Interviewer: A tryptophan sits on a strand beside two helices at this site on our target, a plasmid stabilization protein from Sphingobacteriaceae.

The target sequence is: MKLEVRWTPNAEQTFDVIYQFVLEQWGFEIAENLKLKILKTLDQISEQPFLFQESSLKDVRKAVISKYTSLFYEVLENHILLVFFWDNRQQPIF

The starting nanobody is: QVQLQESGGGLVQPGGSLRLSCSASGSTSSINKLGWYRQALGKQRELVANISSGGFPIYIDSVKGRFTISRDNAKNMVYLQMNSLKPEDTAVYFCNAEIYRSRGSYKFTHYWGQGTQVTVSS

Computed backbone of the complex, before any changes:
């Protein structure tokens, strides 16, 4: 079963911050490659919603996108809800 | 579906200014990013700037400080104010809408305008 994926405003905003940083540090091509890695992860989650382990936040799972980027998401009855993206170089709070 | 219509291109002297406008229509509430790409002769299309629905702008380094992107959500318009234009800015400028597709094949879907020519020449 392939679930619909929905973005929250917070997920969009946190993704924008990370994308801008990658764009500034490594340029457009590498920033676009981050998008490709996200798409691969979203396909995995849509097919196997419980593939990635739970985080310390109740009902929120953590998918590692790359060495420096993680996605936090929630599995709901009819869809996947993207909650936020996290820069793994920041101090962990989850 | 999103339809995009650009205006404001033209011929300008080095150091001059132009303001590009783009009108978005259709499913505009689903747009995650509105922005501008450009394509110079013999080169690939590149991002210039985009702006999120919440007003967060992103610029490539070569235009920072010279270009300003803004949007008017009430009018469904996005603008690119281009100051201190250089010959290197000569290109076809395309309005772009990006939607984070939520069903089927998950991707960042792009919609494009027809393009407007900007020429910076003495």
């Amino acid at each position: 079963m392939k679930l619909e994926v929905r973005w929250t405003p917070n997920a969009e905003q946190t993704f924008d911050v990370i994308y801008q940083f990658v764009l500034e540090q490594w340029g457009f091509e590498i920033a676009e490659n981050l998008k490709l890695k996200i798409l691969k992860t979203l396909d995995q989650i849509s097919e196997q919603p419980f593939l990635f382990q739970e985080s310390s936040l109740k009902d929120v799972r953590k998918a590692v996108i790359s060495k420096y980027t993680s996605l936090f998401y929630e599995v709901l009855e009819n869809h996947i809800l993207l909650v936020f993206f996290w820069d793994n170089r920041q101090q962990p709070i989850f | 579906q999103v339809q995009l219509q650009e205006s404001g291109g033209g011929l300008v002297q080095p150091g001059g200014s132009l303001r590009l406008s783009c009108s978005a229509s259709g499913s505009t509430s689903s747009i995650n990013k509105l922005g501008w790409y450009r394509q110079a002769l013999g080169k690939q299309r590149e991002l210039v700037a985009n702006i999120s629905s919440g007003g967060f702008p992103i610029y490539i380094d070569s235009v920072k400080g010279r270009f300003t992107i803004s949007r008017d959500n009430a009018k469904n318009m996005v603008y690119l104010q281009m100051n201190s234009l250089k010959p290197e800015d000569t290109a076809v400028y395309f309005c772009n809408a990006e939607i984070y597709r939520s069903r089927g094949s998950y991707k960042f879907t792009h919609y494009w305008g027809q393009g407007t020519q900007v020429t910076v020449s003495s």

How do they meet?

Designer: None of these binders has been made or assayed, so every structure and outcome is a prediction. The binder's CDR3 surrounds that tryptophan, W7: Y100 and F108 touch it, while Y106 lies against the target's V5 and L42. CDR1 and CDR2 face the target helix carrying E12, D16 and Q20. Each variant is compared with the parent, the best design so far.

Interviewer: What does S53R/G54S/P57Y do in CDR2?

Designer: It is predicted to improve binding and becomes the parent. These positions previously offered little contact. Now R53 forms a salt bridge with target E12, S54 hydrogen-bonds to target D16, and the Y57 backbone bonds to target Q20. The added polar contacts plausibly outweigh binder K33's lost bridge to D16, though no single mutation can take the credit.

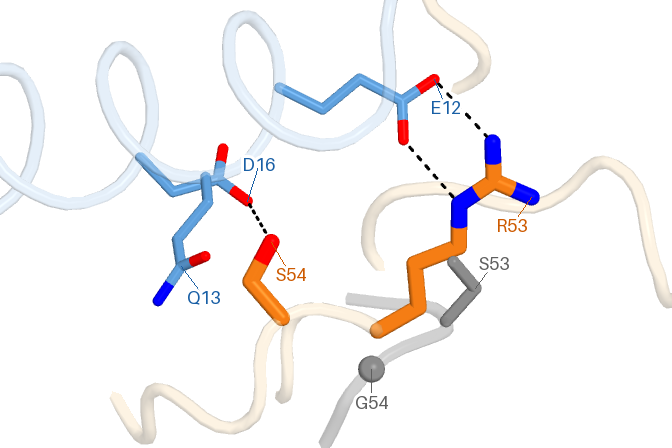
G54S and S53R near target E12, Q13 and D16, with old side chains gray, new ones orange and target residues blue. These views use one predicted model apiece and draw its polar contacts as dashes; the text counts only contacts that most of the models share.

Interviewer: And I58D/Y100R, across CDR2 and CDR3?

Designer: That ranks far worse, so the parent stays. Its I58 rests against target Y19, Q20 and L23, while Y100 fits against target W7 and F15 and hydrogen-bonds to D16. The variant cannot be placed reliably. Charges probably suit these largely nonpolar patches poorly.

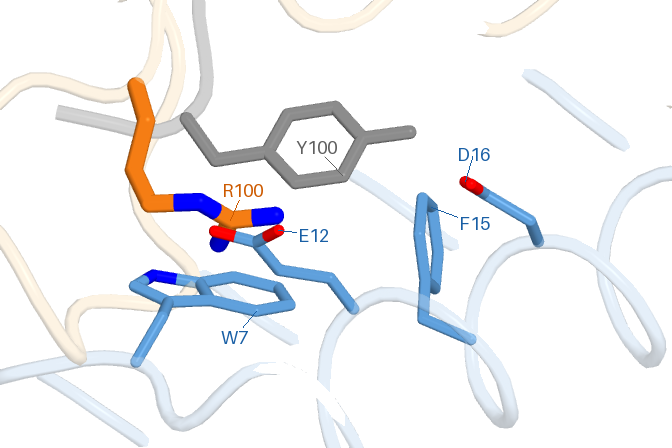
Y100R laid onto the parent's pose, with target W7, E12, F15 and D16.

Interviewer: What about Y100L/R101F in CDR3?

Designer: Predicted binding is severely impaired, again without a dependable pose. R101 only grazes target W7 in the parent, so I suspect the loss of Y100: leucine is hydrophobic but supplies neither ring nor hydroxyl. The new phenylalanine could also contribute.

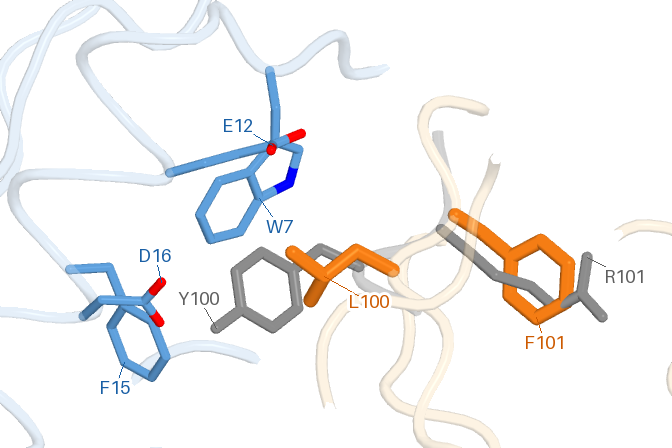
Y100L and R101F beside target W7, E12, F15 and D16.

Interviewer: How does S54T/Y106W/F108W fare?

Designer: The modelled interface deteriorates sharply. T54 keeps the bond to target D16, and W108 touches the same residues as F108. W106 reaches target V5, L42 and D43, whereas Y106 has no stable contact in this parent. Those contacts don't explain the result, though two larger rings may strain the fit of CDR3.

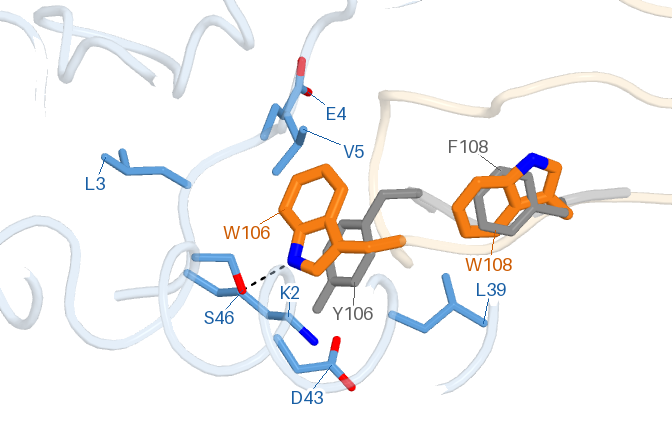
F108W and Y106W with target residues including V5, L39, D43 and S46.

Interviewer: What happens with Y57P/Y106F?

Designer: It ranks better and is carried forward. F106 settles against target V5, W7, L39 and L42, a hydrophobic patch that plausibly suits a ring without a hydroxyl. Restoring P57 gives up the backbone bond to target Q20, and target D16 exchanges its bond with S54 for a bridge with K33. Both loops change, so the credit stays with the pair.

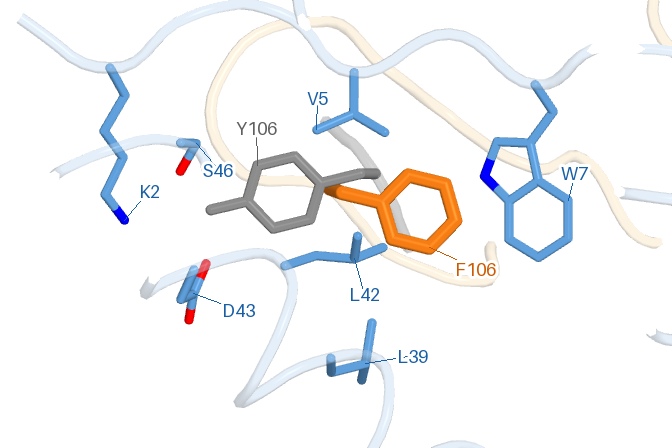
Y106F among target residues including V5, W7, L39 and L42.

Interviewer: And R53Y/I58P in CDR2?

Designer: It is predicted to impair binding greatly. Y53 offers nothing in place of the salt bridge to target E12, and P58 keeps contact with target Q20 but loses D16. The framework's K64 also parts from target E24. Proline may distort the backbone here, although its effect isn't isolated.

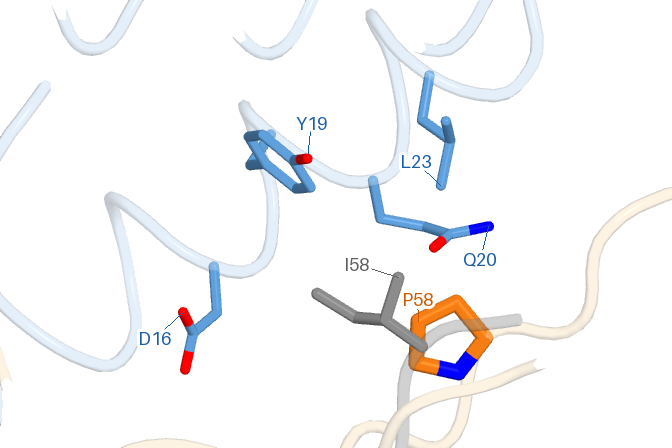
I58P beside target D16, Y19, Q20 and L23.

Interviewer: What comes of S105G/F108M in CDR3?

Designer: The variant ranks worse. Glycine removes the hydrogen bond from S105 to target K2. Where F108 spans target W7, K35 and L39, methionine reaches only L39, suggesting that a flexible chain covers this surface less well than a flat ring.

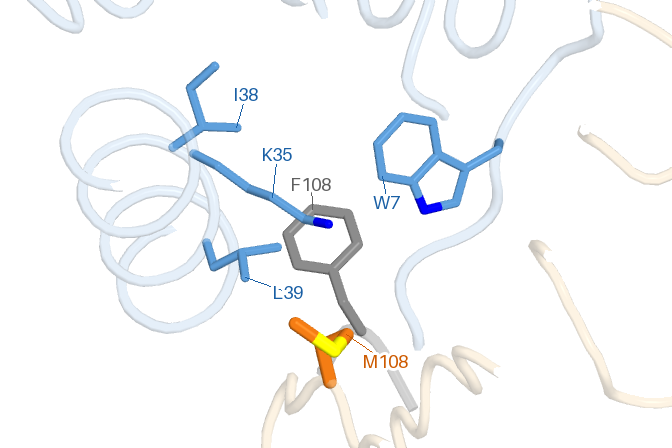
F108M with target W7, K35, I38 and L39.

Interviewer: And the combination R53S/S105G?

Designer: Predicted binding is about unchanged, and the parent stays. The bridge to target E12 and the bond to target K2 both disappear, so they seem dispensable in this setting. That also points toward F108M as the likelier cause of the previous decline.

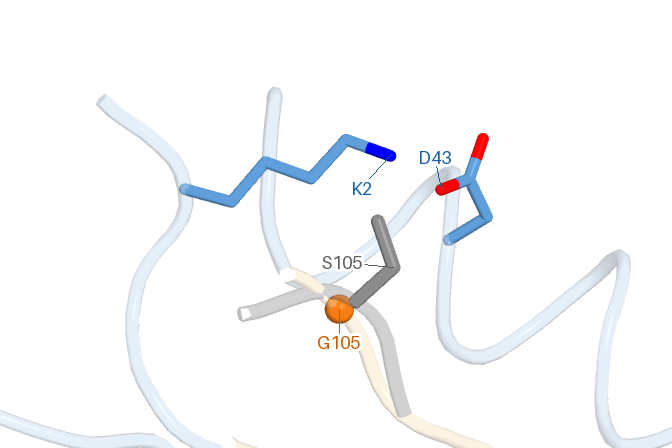
S105G near target K2 and D43.

Interviewer: What does K33A/F56L do, across CDR1 and CDR2?

Designer: The modelled interface deteriorates greatly. Alanine cannot keep K33's salt bridge to target D16. F56 lies across target D16, V17 and Q20, whereas L56 offers only a backbone bond to Q20. The binder also shifts, perhaps because two supports on the same helix go at once.

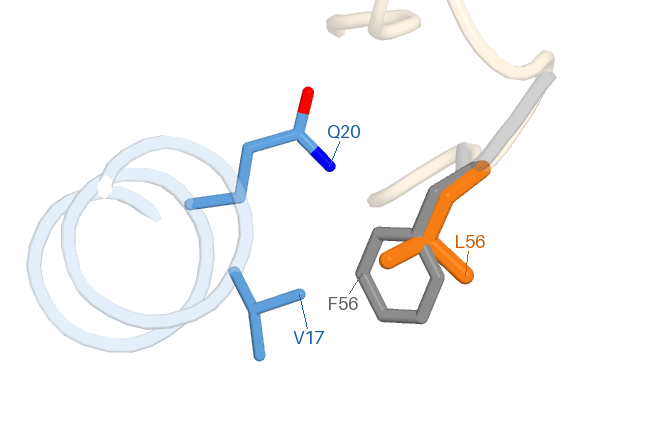
F56L with target V17 and Q20, the parent laid onto the new pose.

Interviewer: How about S52N/F106Y/F108Y?

Designer: It ranks far worse, despite new hydrogen bonds from N52 to target D16, Y106 to target V5, and Y108 to target E32 and K35. Both CDR3 rings lose contact with target W7. My inference is that the added polar bonds don't repay a poorer fit around the tryptophan.

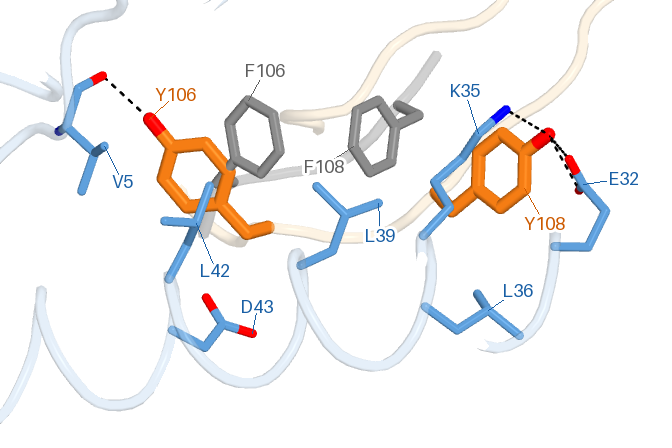
F108Y and F106Y with target residues including V5, E32, K35 and L42.

Interviewer: What follows from N32V/S52R?

Designer: Binding is predicted to suffer badly, and no reliable pose emerges. In CDR1, valine cannot reproduce N32's hydrogen bond to target E12. In CDR2, a long arginine replaces a serine that just brushes target D16, possibly crowding the interface. Either could be responsible.

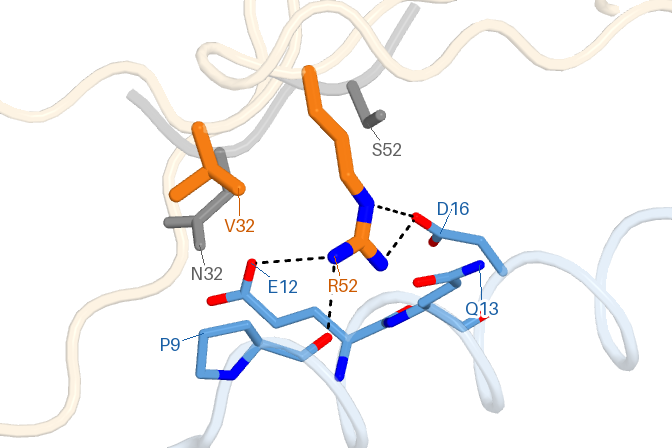
S52R and N32V near target P9, E12, Q13 and D16.

Interviewer: And S54L/H110Y?

Designer: It ranks about level with the parent and isn't kept. S54 only skims target Q13, and leucine finds no lasting partner. In CDR3, Y110 turns a faint contact with target K35 into a hydrogen bond, which may gain little because water competes for such groups.

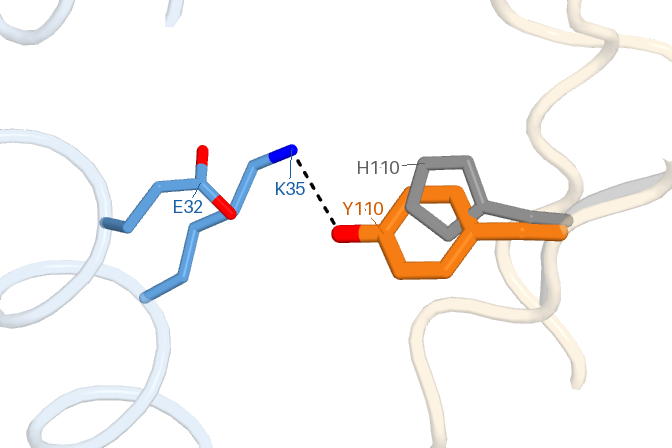
H110Y beside target E32 and K35.

Interviewer: What about S102N/F108Y in CDR3?

Designer: The modelled interface deteriorates markedly. S102 bonds to target E4 and sits against V5, while asparagine hardly reaches either. Y108 retains target K35 and L39 but loses W7. Both variants with tyrosine here lose that contact, although each carries other mutations.

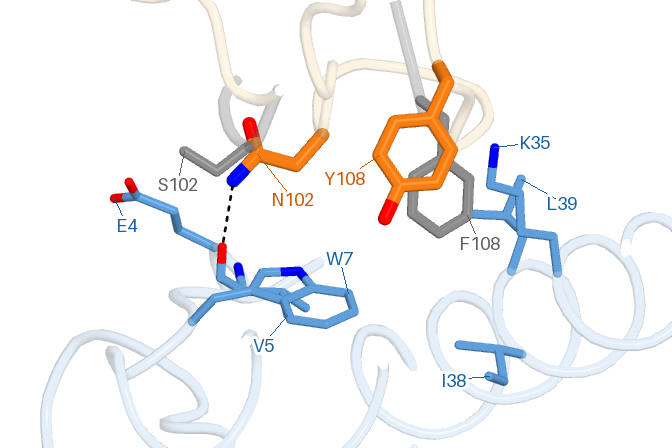
F108Y and S102N with target residues including E4, V5, W7 and K35.

Interviewer: How does P57Y/R101P compare?

Designer: The modelled interface improves, making this the new parent. R101 has no stable partner, but P101 nestles against target L39 and L42 and makes a backbone hydrogen bond to W7. Proline's nonpolar ring suits those leucines and may steady CDR3. Meanwhile, Y57 regains its backbone bond to target Q20, and S52 and S54 replace K33 as partners for target D16. Either mutation, or both, could supply the gain.

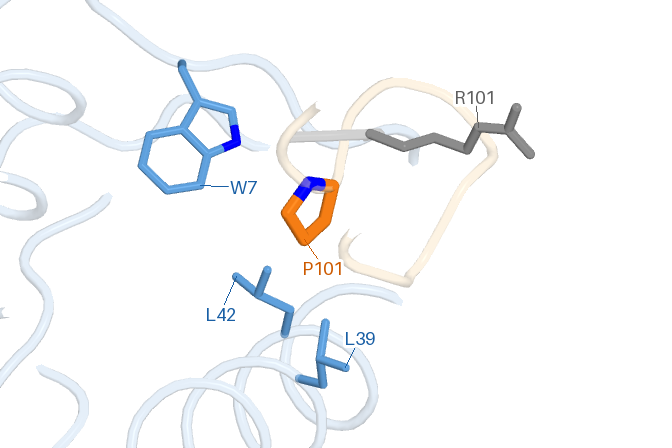
R101P with target W7, L39 and L42, the previous parent laid onto the new pose.

Interviewer: What does N32S/R53S do?

Designer: It is predicted to impair binding. N32 hydrogen-bonds to target E12 and R53 forms a salt bridge with it, but the shorter serines scarcely reach it. Since R53S was tolerated in an earlier parent, the cost may come from losing N32 or from losing both partners together.

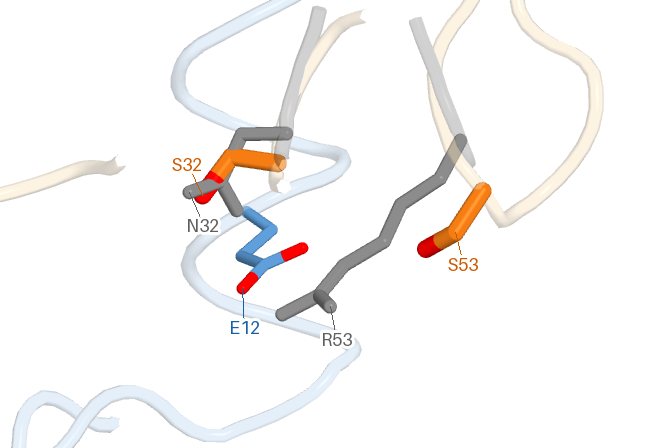
R53S and N32S around target E12.

Interviewer: And T28V/P101G/F106Y?

Designer: That ranks worse. Position 28 in CDR1 has no lasting contact either way. G101 loses proline's contacts with target L39 and L42 and its bond to W7, and binder R103 loses its backbone pairing with target V5. Y106 keeps much of the ring's packing and bonds to target D43. A looser CDR3 is a plausible explanation, but glycine's effect isn't isolated.

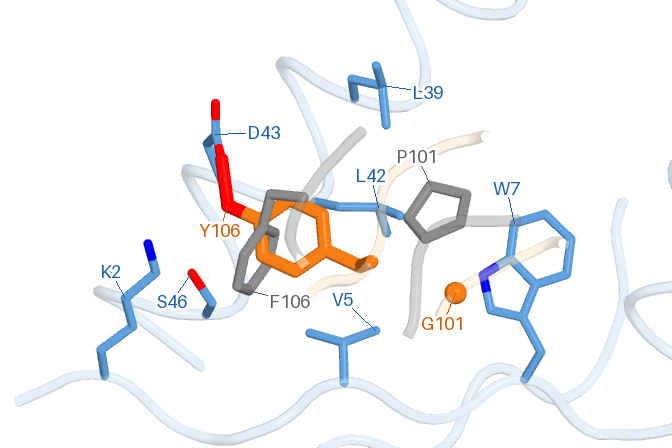
F106Y and P101G with target residues including V5, W7, L39, L42 and D43.

Interviewer: Which design is best overall?

Designer: The one carrying S53R/G54S/P57Y/R101P/Y106F. It ranks far better than the start, and its interface is predicted with confidence.

Its sequence is: QVQLQESGGGLVQPGGSLRLSCSASGSTSSINKLGWYRQALGKQRELVANISRSGFYIYIDSVKGRFTISRDNAKNMVYLQMNSLKPEDTAVYFCNAEIYPSRGSFKFTHYWGQGTQVTVSS

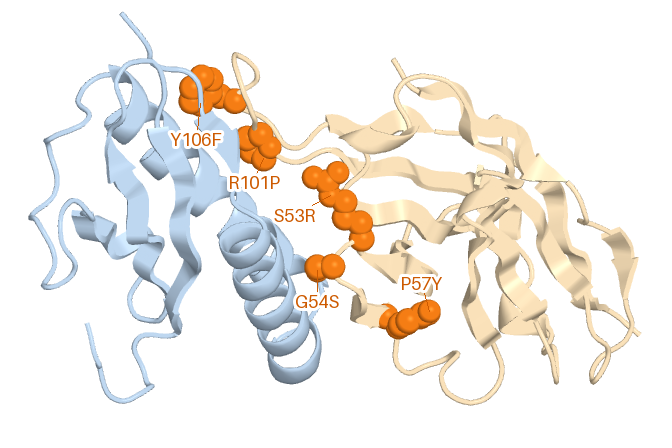
The final complex, with the target pale blue, the binder pale orange and side chains that differ from the start as orange spheres.

Interviewer: So what does this target want from a binder?

Designer: The predictions favor a closely fitted, hydrophobic CDR3 over the target's V5, W7, F15, L39 and L42. On the binder, that means tyrosine at 100, which also bonds to target D16, proline at 101, and phenylalanines at 106 and 108. At the edges, R103's backbone pairs with target V5, and E98 bridges to target K35.

Along the target's first helix, they favor polar partners for the acids: N32, backed by the more dispensable R53, for E12, and small hydrogen-bonding residues such as S52 and S54 for D16. Binder F56 and I58 supply nonpolar cover, while the Y57 backbone meets target Q20.

They disfavor variants with charges at binder positions 58 and 100, rings removed at 56, 100 or 108, or larger or more polar rings at 106 and 108. Those mutations all come in combinations, so each individual preference is an inference. Across these predictions, extra hydrogen bonds don't rescue a design that loses its fit around the target's W7.